# A minibinder against an alpha/beta hydrolase from Zingiberales

The starting design is an 88-residue minibinder that lays a strand and two helices against an alpha/beta hydrolase fold-3 domain-containing protein from Zingiberales.

Target sequence: MVLIQPFFGGEERTEAELRLTKAPMVSVERTDWMWRAFLPEGADRDHEAANPFGPRAEGELEAALPEAMVVVGGFDPLQDWQRRYYEGLRARGRAARLVEYPEAMHAFYAFPEIKESDIVLEEIKGFIDGLRVRSITTEQKDGDAGDENQ

Starting binder: GRRYFIVYDPAAVDDDDDVKIKNLVVVVSDDDDDDSSSLVRAFEEAKKLLEKSYLYLKKKADDDEAPQVEEDYIVAYIALERIFRFLS

Co-folded model of the target and the binder:
């Protein structure tokens, strides 16, 4: 599972949201409007789809959730929500990787003139290819009674 | 089978007109001799979902929001095409 700057939020204002008021592509005003448009009437940004590990989250993570890669940009106002999702997966014992680009804005991967845009695509391909190899190795180990860990 | 999700910008509306908030998800099935066809189908589904979300937001947008909704769609489409070309 690859999450590239996933669109999460909440009722709390995060450090990045308060600091990055003039960020390109995304602002608190813009994300507030988008949540009003998408959320059901009577819901707020702590709805489980916006804030999956927040105060209104249903609790248990699906057992079959695949290994995750979470991509975060340092000039994205949403970065703290994205890191919290990664931390929430790890706190629940899920395999997850955090990939950070300190100089990257929201949606940086759409722009070929940004050097991180090519780098992240290579990281994504490597992660996907690694899942295929690990899946093959796991299937072989599950069929073998031997234990390679000692 | 194996499933891979590529998730980026923004929430989607489901088929029954209920608003459901999801990140855009590209599912890649590692099914038998059909990998390139599965990738193509996954990205075509992602494009349809992106267009559906765009049309929904466009209906909700006033004159101040409409240019941004248009720009967000174009940027997301370009990003999806870049990811597809790189993985294919």
């Amino acid at each position: 599972m690859v999450l590239i700057q996933p669109f999460f939020g909440g009722e709390e204002r995060t450090e990045a949201e308060l600091r990055l008021t003039k960020a390109p592509m995304v602002s608190v005003e813009r994300t507030d409007w988008m949540w009003r448009a998408f959320l059901p009437e009577g819901a707020d940004r702590d709805h489980e789809a916006a804030n999956p590990f927040g105060p209104r989250a249903e609790g248990e993570l699906e057992a079959a959730l695949p290994e995750a890669m979470v991509v975060v940009g340092g000039f994205d106002p949403l970065q703290d929500w994205q890191r919290r999702y990664y931390e929430g997966l790890r706190a629940r014992g899920r395999a997850a990787r955090l990939v950070e680009y300190p100089e990257a804005m929201h949606a940086f991967y759409a722009f070929p003139e940004i050097k991180e845009s090519d780098i992240v695509l290579e990281e994504i391909k490597g992660f996907i290819d690694g899942l295929r190899v690990r899946s093959i190795t796991t299937e072989q180990k599950d069929g073998d009674a031997g234990d390679e860990n000692q | 089978g194996r499933r891979y999700f590529i998730v980026y910008d923004p929430a989607a509306v489901d088929d029954d007109d209920d608003v459901k908030i999801k990140n855009l998800v590209v599912v890649v099935s590692d099914d038998d001799d059909d990998d390139s066809s599965s990738l193509v189908r996954a990205f075509e589904e992602a494009k349809k979902l992106l267009e559906k979300s765009y049309l929904y937001l466009k209906k909700k947008a006033d004159d101040d929001e409409a240019p941004q909704v248009e720009e967000d769609y174009i940027v997301a489409y370009i990003a999806l095409e870049r990811i597809f070309r790189f993985l294919s």

The binder's first strand pairs with the backbone of target V2 and I4. Its first helix meets target W33, A37 and F38, while its second runs from target R30 past Y109 to K125. Every structure here, and every gain, loss or tie, is a computed estimate rather than a measurement. Each step begins from the current lead, the best design so far.

## The strands and their neighbouring helices

Step 1 combines I6V, L57T and A61Y, and is expected to hurt. V6 pairs with the target strand, packing against target L3 instead of I4. T57 still meets target W33 and F38, and Y61 adds contact with target A37. A small polar threonine may suit those rings poorly, but the three changes cannot be separated.

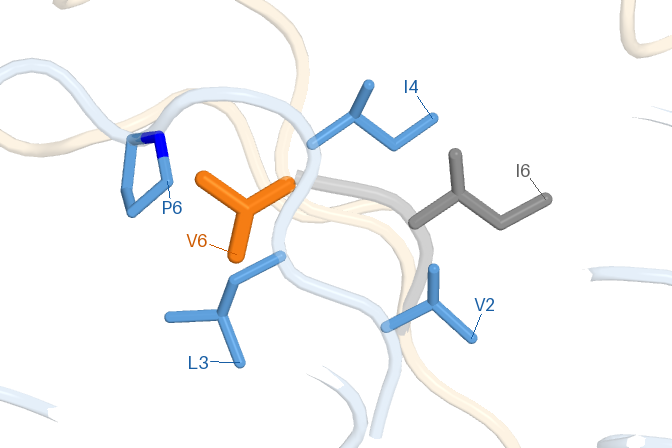
I6V beside target V2, L3 and I4, with the old side chain gray, the new one orange and target residues blue. Dashes in these pictures mark polar contacts in a single prediction; the discussion ignores those that don't recur across predictions.

Step 2, V13K in the second strand, should make little difference. Valine has no lasting partner, whereas lysine lies against target F38, presumably through its hydrocarbon stem. That contact brings no clear benefit, so valine stays.

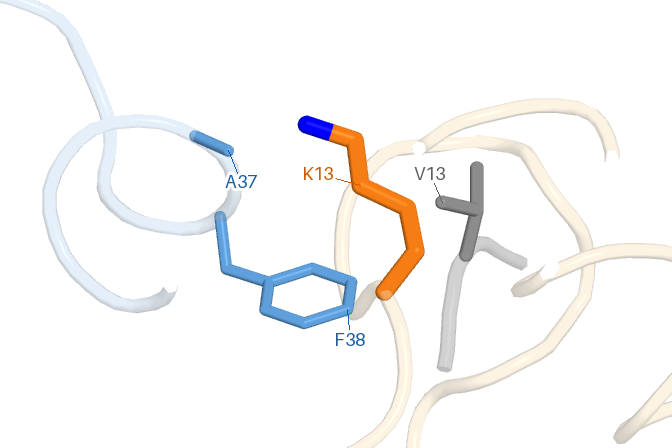
V13K with target A37 and F38.

Step 3 makes R2I, also predicted to be neutral. The binder's N-terminal loop gives up its hydrogen bond and packing with target S135, which suggests that this peripheral contact is dispensable. The change is not kept.

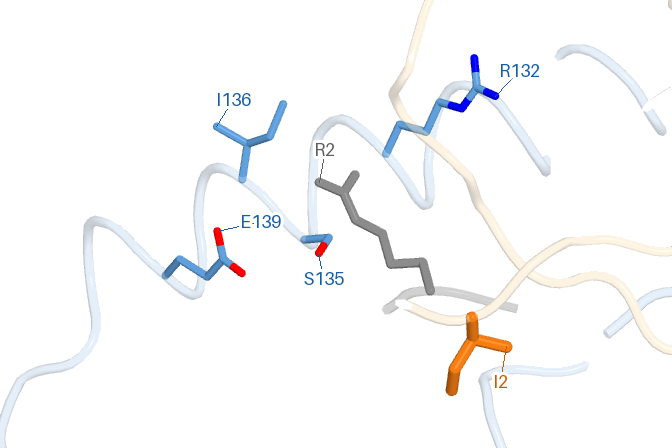
R2I with target R132, S135, I136 and E139.

In step 4, I21L, Y56H and R82Q together are expected to hurt. On the third strand, L21 retains target A49 but lets go of W35, F38 and L39. H56 keeps a hydrogen bond to target A37 without packing against it. In the second helix, neutral Q82 loses the salt bridge to target D118 and the hydrogen bonds to Y109 and S117, bonding to A110 instead. Any of these losses could matter.

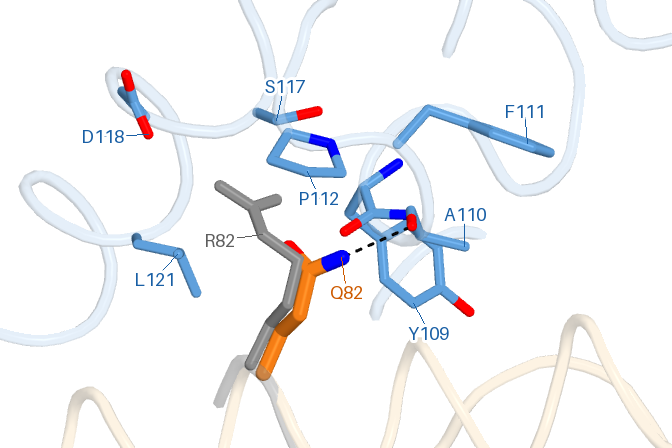
R82Q with target Y109, A110, P112, S117 and D118.

Step 5 puts A11P in the second strand, with no expected effect. Unlike alanine, proline settles against target F7, W35 and F38, but binder P10 leaves F7, perhaps offsetting the gain. The starting design remains the current lead.

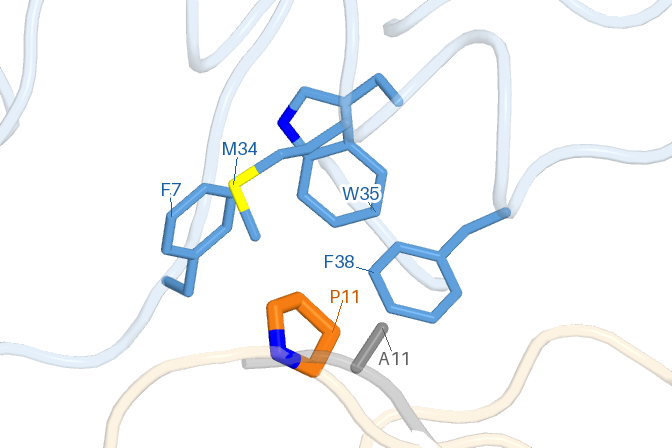
A11P with target F7, M34, W35 and F38.

## Around target W33 and F38

Step 6, L57F in the first helix, is expected to help and becomes the current lead. Leucine touches target W33 and F38; phenylalanine reaches M34 and A37 as well. Its broad ring probably covers this hydrophobic helix face more fully. The binder also shifts, bringing its K20 to target F38 and its K22 to target W35, while some N-terminal contacts fall away.

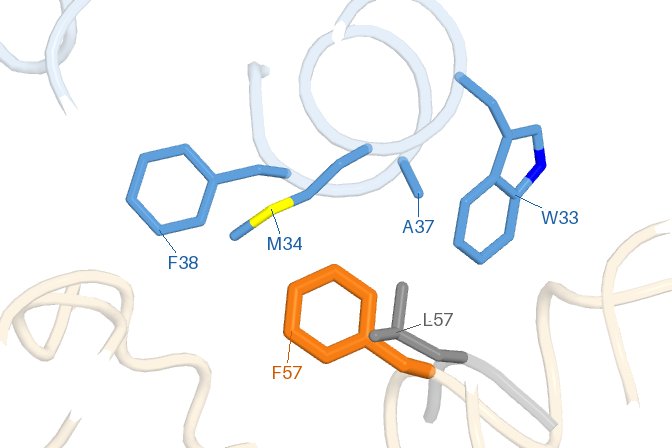
L57F with target W33, M34, A37 and F38.

Step 7 repeats A11P, which is now expected to hurt. Alanine only grazes target F38, while proline meets target F7 and M34. The binder moves, and its K20 and K22 lose their contacts with target F38 and W35. The effect of this proline evidently depends on the arrangement around it.

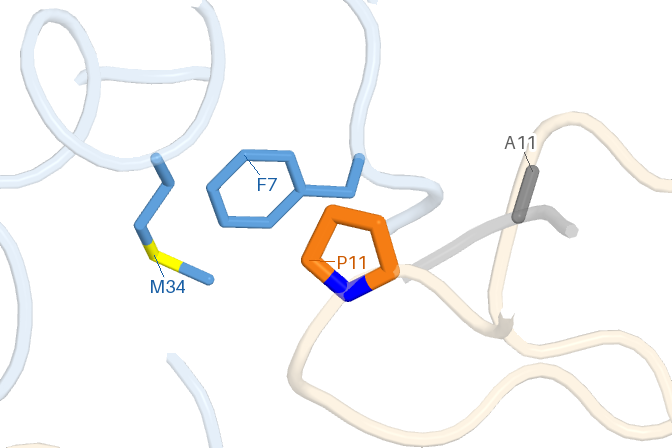
A11P with target F7 and M34, the old binder superimposed on the new pose.

## The sheet edge and the second helix

Step 8 brings F5H, D30H and E65D, a set expected to hurt. Position 5 has no stable partner before or after, H30 loses a glancing contact with target S135, and D65 stays on target W33 and adds a hydrogen bond. These local differences explain little, though binder K20 and K22 again lose contacts.

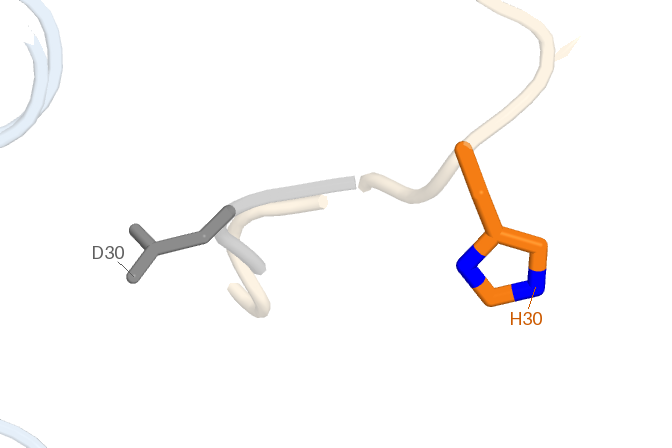
D30H, with the old binder superimposed on the new pose and no target residue near enough to draw.

V26M, in step 9, is likewise expected to hurt. In the current lead, V26 on the third strand makes a backbone hydrogen bond with target V2; with methionine the binder shifts and that bond disappears. Valine's branched side chain favors strand geometry, which may be what is missing.

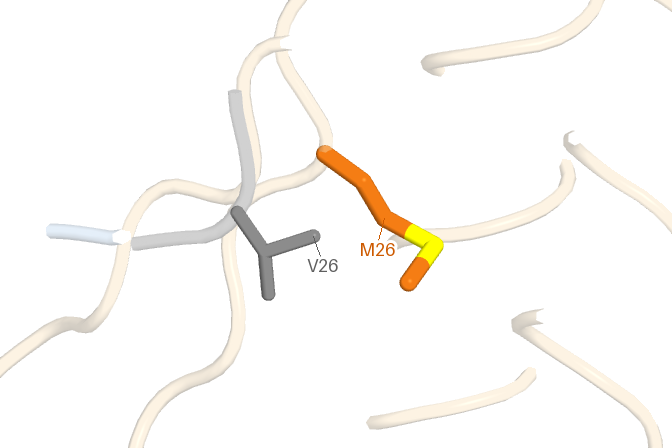
V26M, with the old binder overlaid on the new pose and no target residue in drawing range.

Step 10 makes R82K and is expected to hurt badly. Lysine preserves the salt bridge to target D118, the hydrogen bonds to Y109 and S117, and the contact with L121. What goes is the packing against target A110 and P112, and the binder repositions. Charge alone therefore seems insufficient: arginine's flat guanidinium group probably also supplies a packing surface.

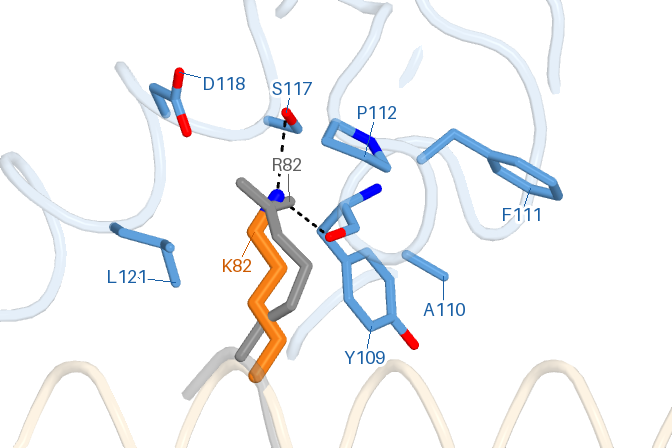
R82K with target A110, P112, S117, D118 and L121.

## Around target F7 and Y109

Step 11, K22N on the third strand, is expected to hurt. Lysine hydrogen-bonds to the backbone of target F7 and A49 and lies along W35 and F38. Asparagine holds none of these in the shifted complex, plausibly because it is too short.

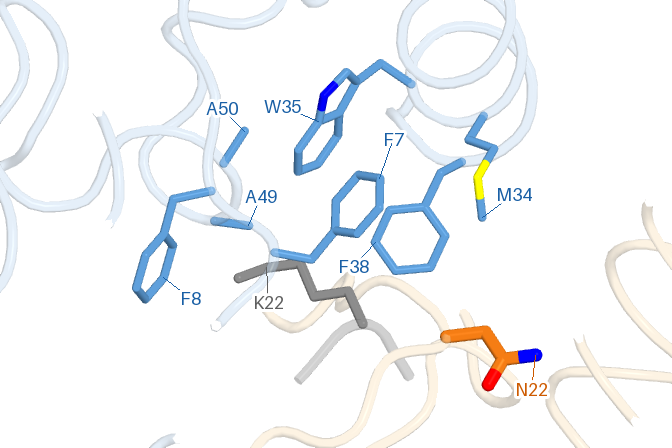
K22N with target F7, W35, F38 and A49.

Step 12 joins Y8L, D9G and P10W at the end of the first strand; they are expected to help, and all carry forward alongside F57. None of the old residues engages the target steadily in the preceding lead. Now L8 meets target Y109, W10 covers target A107 and Y109, and the G9 backbone hydrogen-bonds to target I4 and H106.

The binder shifts, its F5 pairs with target V2 again, and its K20 and K22 give up target F38 and W35. Glycine's flexibility may let the backbone approach while its neighbours bury hydrophobic surface, but no single change can take the credit.

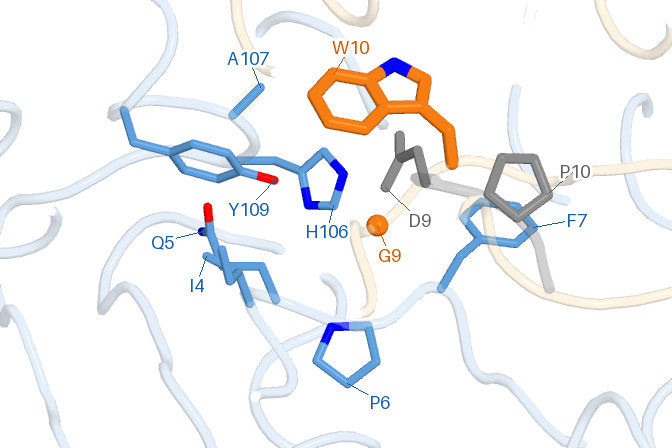
D9G and P10W with target I4, F7, H106, A107 and Y109.

## The target helix from R30 to F38 and its adjoining loop

In step 13, Y73L in the second helix is expected to hurt. Tyrosine rests against target M34, and leucine makes no lasting contact. Aromatic rings pack well with methionine, so lost reach and ring surface are a plausible cause.

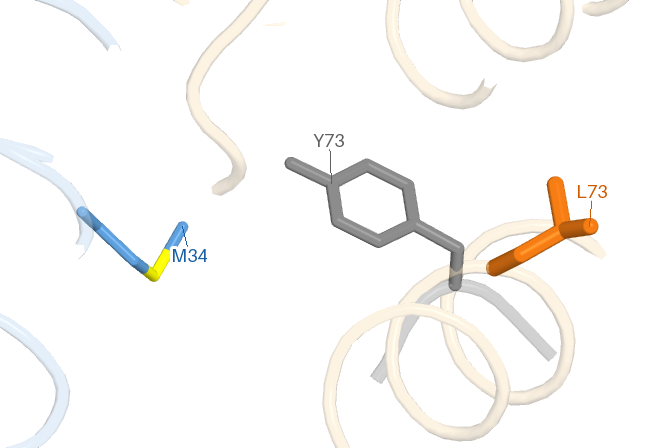
Y73L with target M34.

Step 14 combines R2D, F57H and A61E, and the trio is expected to hurt. D2 loses the bond to target S135, H57 keeps target W33 and F38 but drops M34 and A37, and E61 only brushes W33, where alanine packs. Since losing S135 is tolerated in step 3, added polarity on the hydrophobic face is the likelier cause, though it is not isolated.

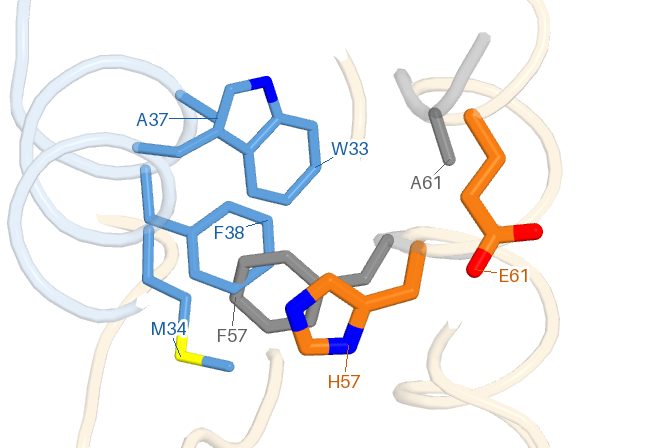
F57H and A61E with target W33, M34, A37 and F38.

Step 15, K20L, leaves the prediction about level and is not adopted. Neither side chain in this binder loop holds the target in the present arrangement. Binder Y73 loses target M34 here too, while other contacts form, so that loss alone may not explain step 13.

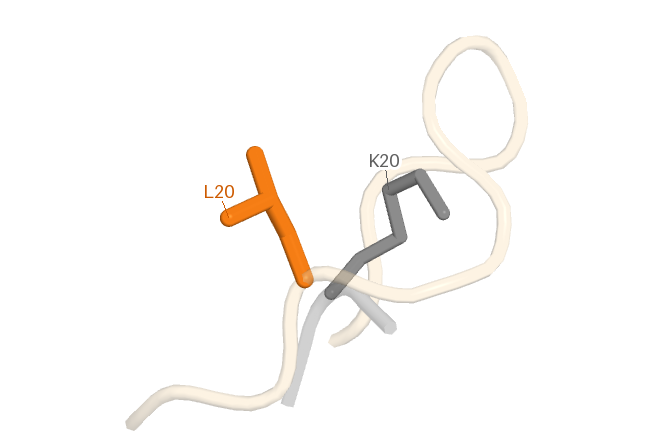
K20L, with no target residue close enough to show.

Step 16 makes W10F, I21K and V69A, with no net change expected. F10 keeps target A107 and trades Y109 for M25. K21 holds target F38 but releases L39, H47 and A49. A69 leaves target W33, which binder D64 and A66 take up, so compensation may hide individual costs. The current lead stands.

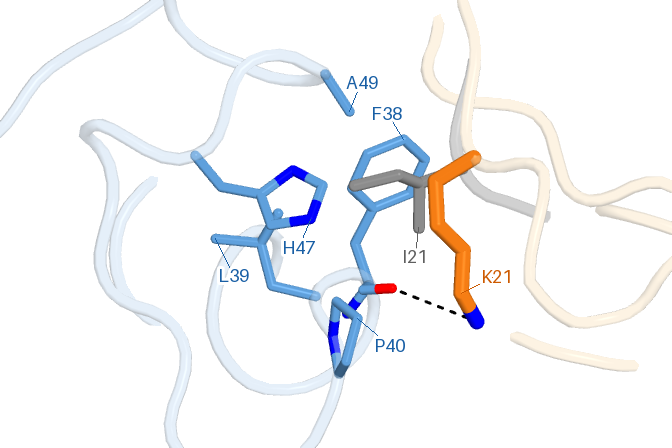
I21K with target F38, L39, P40, H47 and A49.

## The interface as a whole

The best design is the one from step 12, carrying Y8L, D9G, P10W and L57F. Together these are expected to help greatly relative to the start, and the interface is modelled with confidence.

Final binder: GRRYFIVLGWAAVDDDDDVKIKNLVVVVSDDDDDDSSSLVRAFEEAKKLLEKSYLYFKKKADDDEAPQVEEDYIVAYIALERIFRFLS

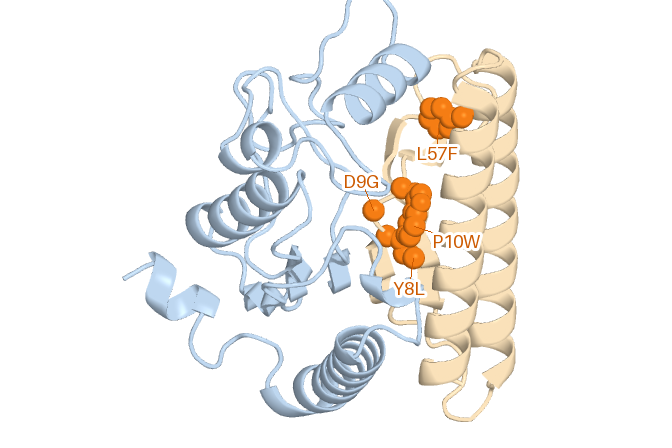
The final complex, with the target pale blue, the binder pale orange and side chains that differ from the start as orange spheres.

The predictions favor a binder that holds three regions. Along the target's first strand, they favor backbone pairing through binder F5 and V7, continued by the combination of L8, G9 and W10, which sets hydrophobic side chains against target A107 and Y109. On the face from target W33 to F38, they favor a large nonpolar ring at binder position 57, supported by Y56 and Y73. Between target A110 and D118, they favor arginine at binder position 82, which offers charge, hydrogen bonds and packing together.

They argue most strongly against lysine at binder position 82, and also against leucine at 73 and, in the arrangement where they are tried, methionine at 26, asparagine at 22 and proline at 11 alongside F57. More polar residues at 57 look unfavorable, although they appear only with other changes. Binder positions 2, 13 and 20 tolerate the single changes tried, with no predicted gain.